# A nanobody against a DUF4279 domain from Spirosoma

The surface we are covering is built from helices and the short loops beside them, a mix of small hydrophobic side chains, threonines, amides and backbone atoms available for hydrogen bonding. It belongs to a DUF4279 domain-containing protein from Spirosoma, and our binder is a nanobody.

Target sequence: MFTTWRLTQESPRLDRLATDYKSMSQTSIRVYLSVFGDCFDLTALTTLVGVTPTETGIKGQPIADRRTTYKETYWDLSIGPTESLDLAEVYEALLNKLNGSEEAICQFMSANHLSAKFNIVIYIVNGRTPGIYFNRAFLNSVEMLQAEVDIDTYVT

Starting nanobody: QVQLVESGGGLVQAGGSLRLSCVVSGSISKNNVTGWYRQAPGKQRELVAAIHNDGNKRYVDSVKGRFTISKDNAKKTVYLQMNSLKPEDTADYFCNLLNIGAGATDVWGQGTQVTVSS

The two are predicted to dock like this:
Amino acid sequence: MFTTWRLTQESPRLDRLATDYKSMSQTSIRVYLSVFGDCFDLTALTTLVGVTPTETGIKGQPIADRRTTYKETYWDLSIGPTESLDLAEVYEALLNKLNGSEEAICQFMSANHLSAKFNIVIYIVNGRTPGIYFNRAFLNSVEMLQAEVDIDTYVT
Amino acid sequence: QVQLVESGGGLVQAGGSLRLSCVVSGSISKNNVTGWYRQAPGKQRELVAAIHNDGNKRYVDSVKGRFTISKDNAKKTVYLQMNSLKPEDTADYFCNLLNIGAGATDVWGQGTQVTVSS
């Protein structure tokens, strides 16, 4: 425990995931798009997408109740956690919020040297596991944003 | 250089209407987005609505069905028609313009105050 504590740095995203895990009574899915990098105008991206982000952070600013700072500037748009065994239901809701803004986001990302990642978080309860399936609409958004896909599972 | 001037704010009874205007001066890229934001006392500035240069419009849930964003390209003006106003709509309203693909800086107006009395 002591060695693990020294090598592990907590982040606001990891703390949120741990809190969600404790509250889950059925298998649930969260999907979020993260746009991130060193420095960019978070308000400009918000205006561009036309949606208020779920969470943001500014690199170098103090994290509340911590002795550390944000390690990157990020803009996150999240759906869930939603009780579901249907992954597509959740990421399609995220795509609907983006409402076809992927090309404009990509132009903004190129101009600001940013990266994008789709994060899928699955809270598995009582062995009830969703299928992992990516439809063409999701894959097109991944390609347009030049994004990576990250899948994290938490099993009870 | 781009400048934005808001107008049309004022005092109105709950259930009333106002139309805000944002006049854009200076050189604007063809690929742009204009947004309306608001800030109530002691609160963070929040998005209300946005309109892309292609006419695509976005609204936050709290104003859908009550507010309409529009633009007149000939007058270089973006409007926010606010109907069925509620006391919680009381705020300073700010216009914001972003040139997509340019380096990161958006432009803000000075704001116009909207007060909705009950």
């Amino acid at each position: 425990m002591f060695t693990t504590w020294r090598l592990t740095q907590e982040s606001p995203r990891l703390d949120r995931l741990a809190t969600d895990y404790k509250s889950m009574s059925q298998t649930s899915i969260r999907v979020y798009l993260s746009v991130f990098g060193d420095c960019f105008d978070l308000t400009a991206l918000t205006t561009l997408v036309g949606v208020t982000p779920t969470e943001t952070g500014i690199k170098g600013q103090p994290i509340a109740d911590r002795r550390t700072t944000y390690k990157e500037t990020y803009w996150d748009l999240s759906i869930g956690p939603t009780e579901s065994l249907d992954l597509a239901e959740v990421y399609e809701a995220l795509l609907n919020k983006l409402n076809g803004s992927e090309e404009a986001i990509c132009q903004f990302m190129s101009a600001n040297h940013l990266s994008a990642k789709f994060n899928i978080v699955i809270y598995i309860v009582n062995g009830r596991t969703p299928g992992i399936y990516f439809n063409r609409a999701f894959l097109n958004s991944v390609e347009m944003l030049q994004a990576e896909v990250d899948i994290d599972t938490y099993v009870t | 250089q781009v400048q934005l001037v808001e107008s049309g704010g004022g005092l109105v009874q709950a259930g009333g209407s106002l139309r805000l205007s944002c006049v854009v001066s200076g050189s604007i890229s063809k690929n742009n987005v204009t947004g309306w934001y608001r800030q109530a006392p002691g609160k963070q500035r929040e998005l209300v609505a946005a309109i892309h240069n292609d006419g695509n419009k976005r609204y936050v849930d709290s104003v859908k069905g009550r507010f309409t964003i529009s633009k007149d390209n000939a007058k270089k003006t973006v409007y926010l028609q606010m109907n069925s106003l509620k006391p919680e709509d009381t705020a300073d309203y700010f216009c914001n313009l972003l040139n997509i693909g340019a380096g990161a800086t958006d432009v803000w107006g000075q704001g116009t105050q909207v007060t909705v009395s009950s």

Numbering runs sequentially along each chain, without an antibody scheme. All structures and binding effects here are computed, not measured, and may be mistaken. Each variant is made from, and compared with, the best so far, which we call the working design.

## CDR1 and CDR2 across the helix and loops

We begin with Gly35Asp in CDR1, where the glycine just grazes target Thr47. This is predicted to be very harmful, leaving no reliable binding pose. There is probably little room here, and little to compensate a buried charge.

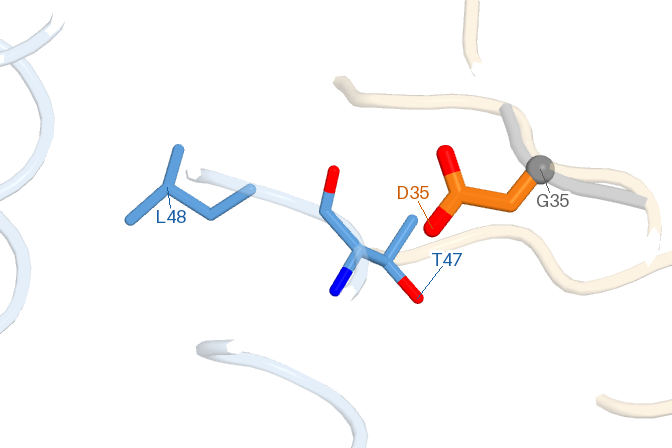
Gly35Asp overlaid on the earlier pose near target Thr47 and Leu48, with old side chains gray, new ones orange and target residues blue. In every panel, a dashed line is a polar contact in that particular model; the discussion ignores those that don't recur across predictions.

Next is Arg58Leu in CDR2. The arginine hydrogen-bonds to the backbone of target Val49, Leu98 and Asn99, and rests against Gly50 and Asn99. The change is predicted to be severely harmful, and no convincing complex forms. A likely reason is that leucine's side chain cannot donate hydrogen bonds.

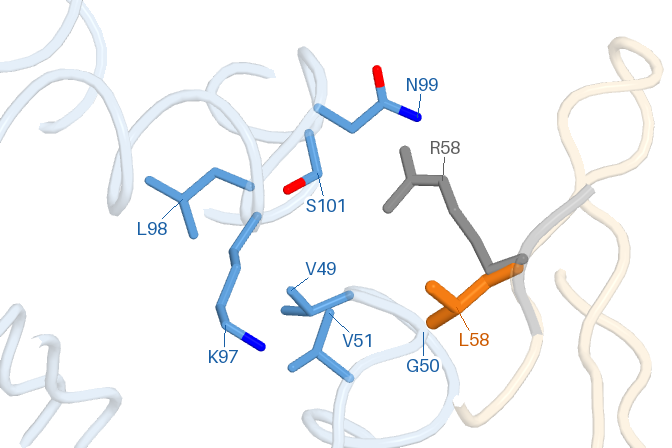
Arg58Leu overlaid on the earlier pose near target Val49, Leu98 and Asn99.

Ala50Asn + Arg58Ser + Gly101Tyr changes that same arginine, an alanine brushing target Thr47 and Gly50, and a CDR3 glycine skimming target Ala111. Together they are predicted to be very harmful. The pose is uncertain; serine may be too short, but we cannot separate the three.

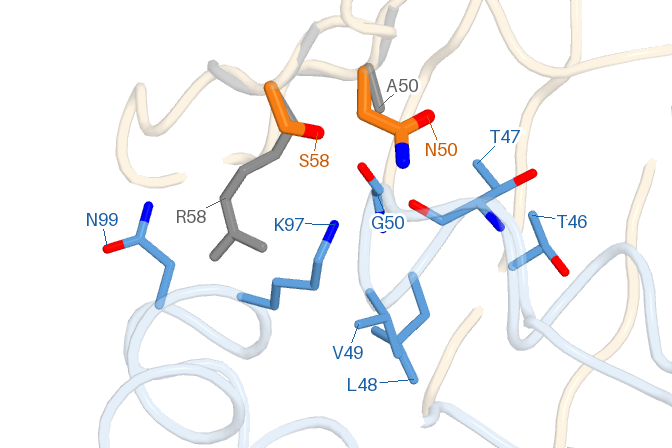
Arg58Ser and Ala50Asn overlaid on the earlier pose near target Thr47, Gly50 and Asn99.

What about Arg58Phe, which trades the backbone-binding arginine for a ring? It too is predicted to be strongly harmful, with no dependable pose. Hydrophobic bulk apparently cannot replace polar contacts here.

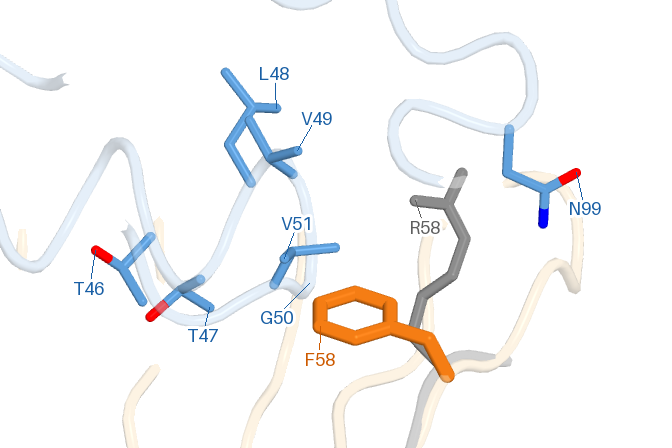
Arg58Phe overlaid on the earlier pose near target Val49, Gly50 and Asn99.

## Along the threonine-rich helix

In CDR3 we try Asp106Ser. The aspartate lies against target Ala44, close to the like charge of target Asp41. This mutation is predicted to be very helpful, and it gives us a new working design. Serine keeps the Ala44 contact and hydrogen-bonds to Asp41 through both side chain and backbone, so repulsion has probably become attraction.

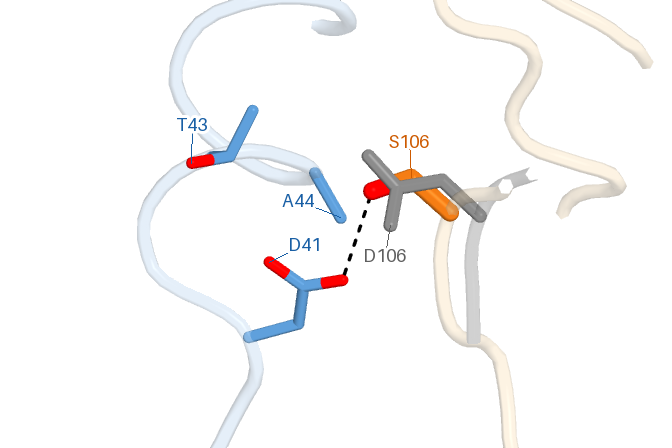
Asp106Ser beside target Asp41, Thr43 and Ala44.

Val33Thr alters a CDR1 valine that sits on target Thr47 and Leu48. It is predicted to be harmless but no advance, so valine stays. The similarly shaped threonine touches the same pair, although binder His52 loses its hydrogen bond to the target Leu48 backbone.

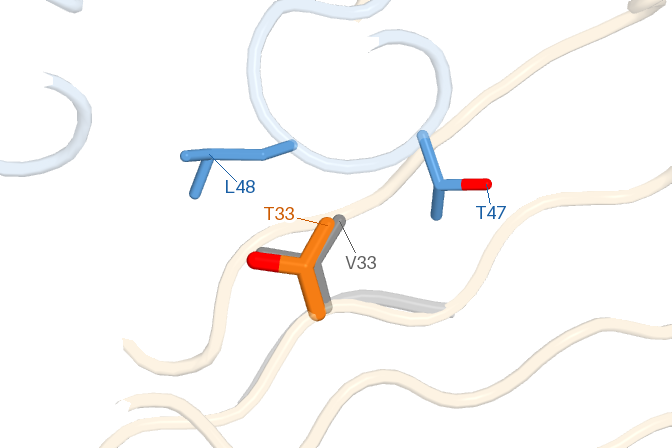
Val33Thr beside target Thr47 and Leu48.

## Around the target's asparagine loop

Consider Ala50Ser + Asn56Arg + Arg58Asn, all in CDR2. The alanine makes only glancing contact, Asn56 has no steady partner, and Arg58 holds its backbone network. The trio is predicted to be helpful, and we carry it forward. Asn58 hydrogen-bonds to target Asn99 and the Val49 backbone, Arg56 settles on target Gly100 and Ser101, and Ser50 remains marginal. Binder Lys57 gains a backbone bond to Asn99, while binder His52 and Tyr37 each lose a contact. The loop may be gripped more broadly, though no single mutation can take the credit.

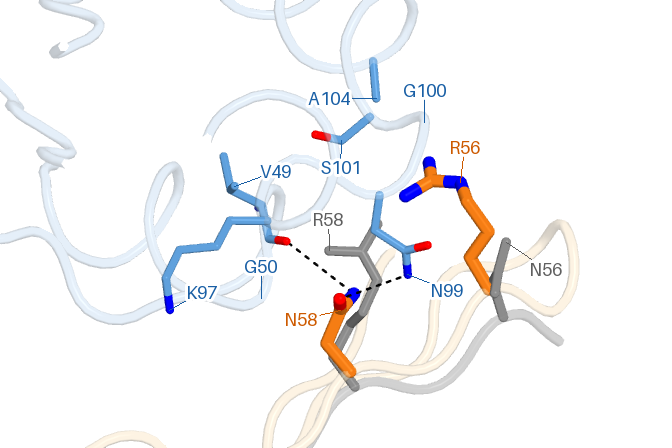
Arg58Asn and Asn56Arg near target Val49, Asn99, Gly100 and Ser101.

Val33Ala + Ser50Tyr + Arg56Lys changes the valine on target Thr47 and Leu48, the lightly touching serine, and the arginine on target Gly100 and Ser101. The set is predicted to be very harmful. No trustworthy pose remains, and crowding by tyrosine is one possible cause.

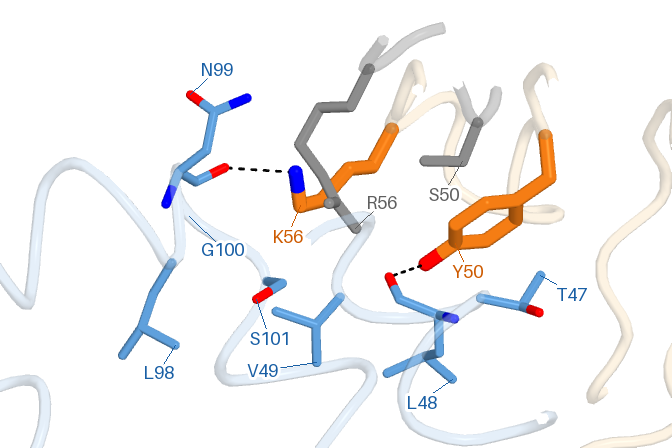
Arg56Lys and Ser50Tyr near target Thr47, Leu48 and Gly100.

Ile100Arg replaces a CDR3 isoleucine resting on target Leu48. This is predicted to be harmful. Arginine still touches Leu48, reaches target Ala104 and hydrogen-bonds to Gln107, but binder Asn31 loses its own bond to Gln107, and binder Arg56 leaves Gly100 and Ser101. The new contacts seem to cost more than they supply.

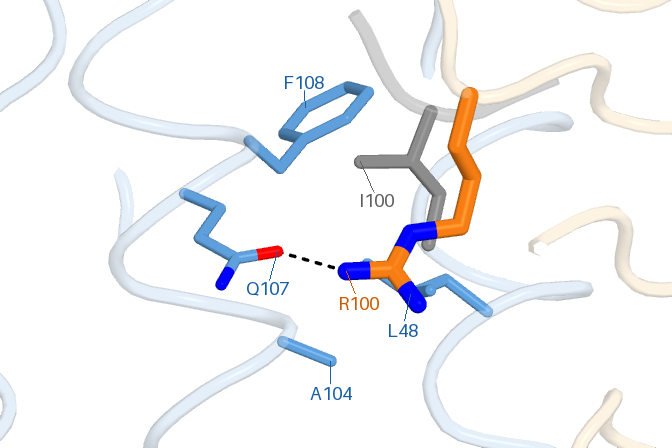
Ile100Arg beside target Leu48, Ala104 and Gln107.

With Arg56Tyr, we swap the arginine on target Gly100 and Ser101 for an aromatic. The prediction is that this is harmful. Tyrosine lies against target Asn99 and bonds to its side chain and backbone, while binder Lys57 loses its bond there. Binder Tyr37 and Ser50 gain contacts, so the contacts alone do not explain the decline.

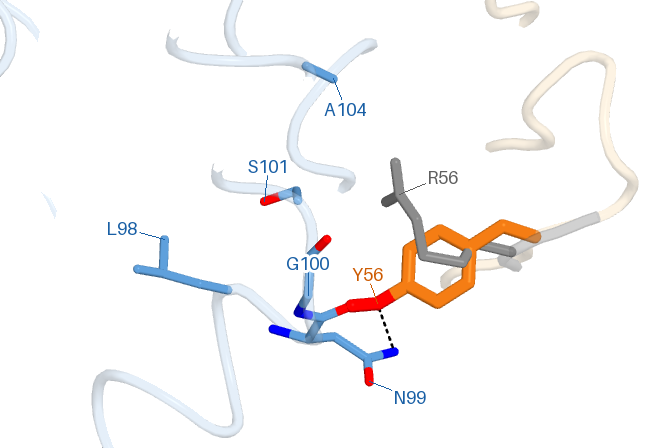
Arg56Tyr near target Asn99, Gly100 and Ser101.

Ser50Phe + Arg56Tyr + Thr105Glu repeats that swap, enlarges the serine near target Thr47 and Gly50, and changes a CDR3 threonine grazing target Asp41. It is predicted to be severely harmful, with no credible pose. Crowding at binder position 50 and repulsion from Asp41 could both contribute.

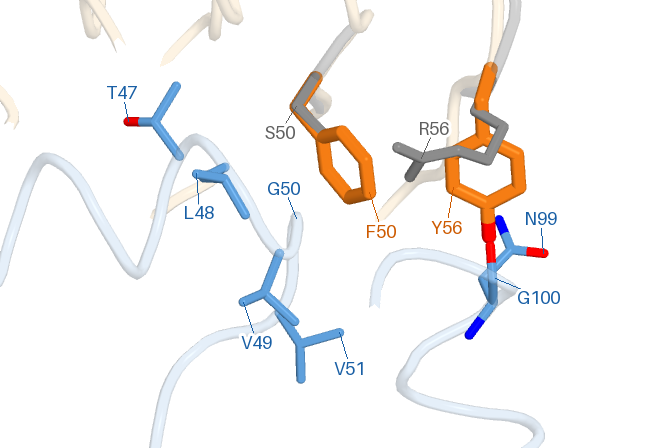
Arg56Tyr and Ser50Phe overlaid on the earlier pose near target Thr47, Gly50 and Asn99.

## The CDR3 rim and the CDR2 face

Thr105Ile changes only that threonine at the edge of target Asp41. The effect is predicted to be neutral, and we keep threonine. Isoleucine makes equally faint contact, suggesting this position contributes little.

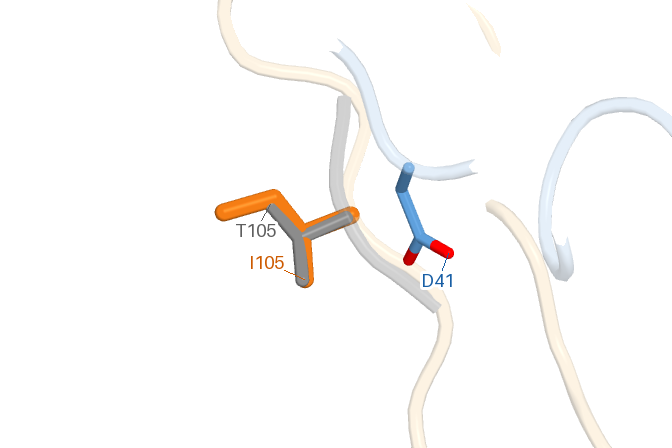
Thr105Ile near target Asp41.

Now take Asn58Trp + Ile100Leu + Gly101Ser. The asparagine bonds to target Val49 and Asn99, the isoleucine covers target Leu48, and the glycine initially lay near target Ala111. This variant is predicted to be very harmful and has no well-defined pose. Tryptophan is a suspect, given leucine and phenylalanine at that position, but is not tested alone.

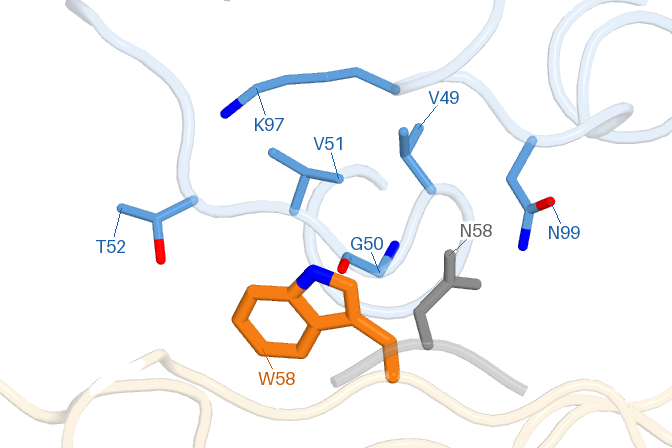
Asn58Trp near target Val49, Gly50 and Asn99.

Val33Thr + His52Arg pairs the earlier swap over target Thr47 and Leu48 with a change to a CDR2 histidine that now only skims target Ala104. The pair is predicted to be helpful and becomes the working design. Thr33 keeps valine's contacts. Arg52 hydrogen-bonds to the backbone of target Leu48, Val49 and Asn99 and lies against Leu48 and Ser101. Binder Ile100 picks up target Gln107, while binder Arg56 leaves Gly100 and Ser101. Since Val33Thr alone was neutral in an earlier design, the arginine's reach probably explains the gain.

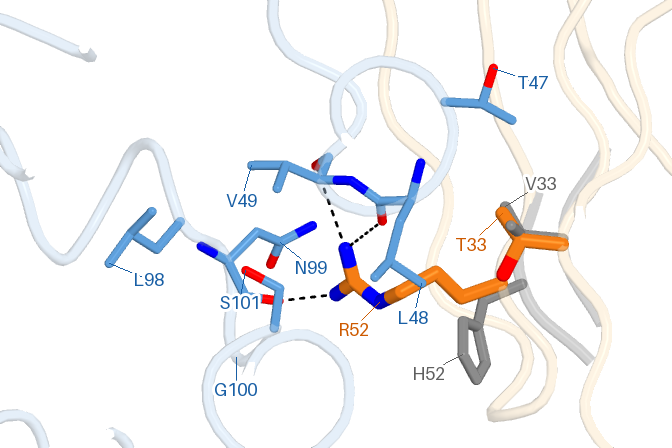
His52Arg and Val33Thr near target Thr47, Leu48, Val49 and Asn99.

Lys57Asn changes a CDR2 residue that bonds to target Asn99 through its own backbone. It is predicted to be harmless, without benefit, so lysine stays. The bond persists, as we might expect when the side chain takes no part.

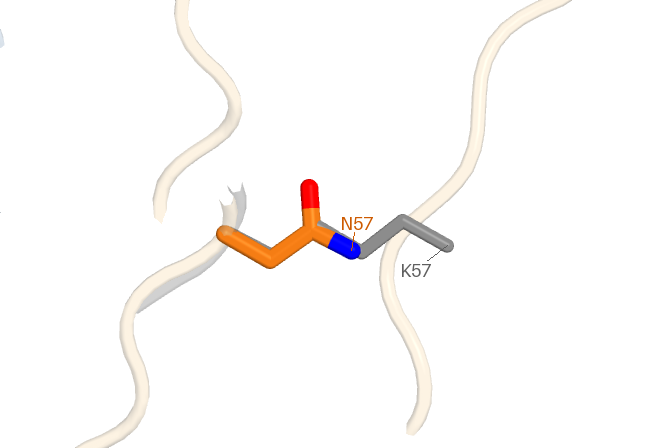
Lys57Asn, with no target residue close enough to be drawn.

## The central helix and its flanks

Ser50Tyr + Ser106Thr enlarges two serines, one brushing target Thr47 and Gly50, the other bonded to target Asp41. It is predicted to be strongly harmful, and a reliable pose is lost. Every variant with a ring at binder position 50 fares this way, which suggests crowding, although each carries other mutations.

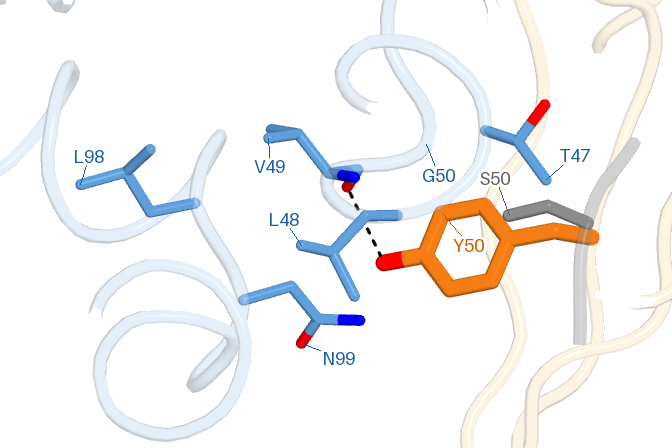
Ser50Tyr near target Thr47, Leu48 and Gly50.

Thr33Met + Asn96Thr + Gly103Thr changes the threonine over target Thr47 and Leu48, a CDR3 asparagine bonded to target Thr47, and a glycine grazing target Asn112. These are predicted to be very harmful together. Met33 keeps both contacts, but Thr96 loses the hydrogen bond and Thr103 finds no steady partner. Binder Arg52 and Arg56 also shed contacts, and binder Tyr37 gains a bond to target Thr43. The central network seems to loosen, though we cannot blame one mutation.

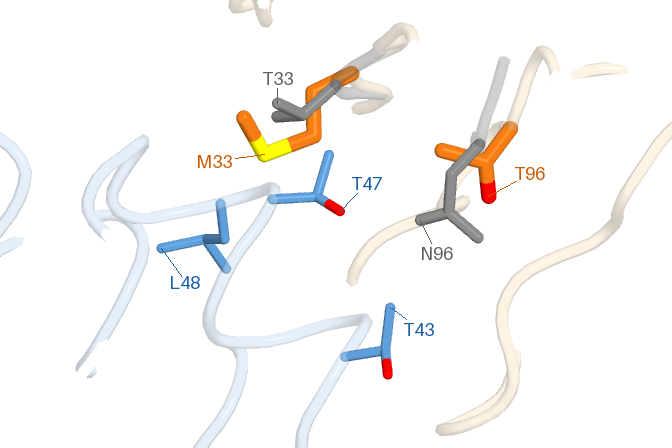
Thr33Met and Asn96Thr near target Thr43, Thr47 and Leu48.

## What this target wants

The best design carries Val33Thr + Ala50Ser + His52Arg + Asn56Arg + Arg58Asn + Asp106Ser. It has a confident modelled interface and is predicted to be a large improvement on the start.

Final nanobody: QVQLVESGGGLVQAGGSLRLSCVVSGSISKNNTTGWYRQAPGKQRELVASIRNDGRKNYVDSVKGRFTISKDNAKKTVYLQMNSLKPEDTADYFCNLLNIGAGATSVWGQGTQVTVSS

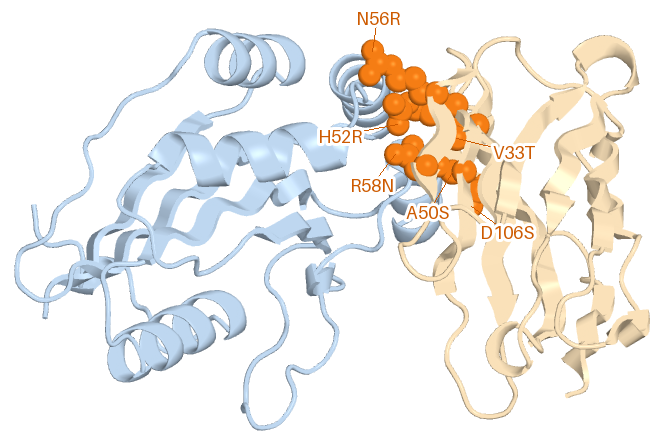
The final complex, target pale blue and binder pale orange, with side chains that differ from the start as orange spheres.

The predictions favor hydrogen-bond donors facing target Leu48, Val49 and Asn99. Binder Arg52 reaches their backbone, while binder Arg56, Asn58 and the Lys57 backbone converge on Asn99. Beside target Asp41, they favor a small, neutral donor, serine at binder position 106.

Along the helices, the modelled design uses binder Tyr37 and Asn96 to hydrogen-bond to target Thr47. Binder Leu98, Ile100 and a valine or threonine at 33 cover target Leu48, with framework Leu47 and Trp108 adding hydrophobic contact nearby.

On the binder, the predictions argue against acids at 35 and 106, hydrophobic side chains at 58, tyrosine at 56, arginine at 100 and probably rings at 50. They favor small residues close to the helix, and polar ones with enough reach for the target's backbone.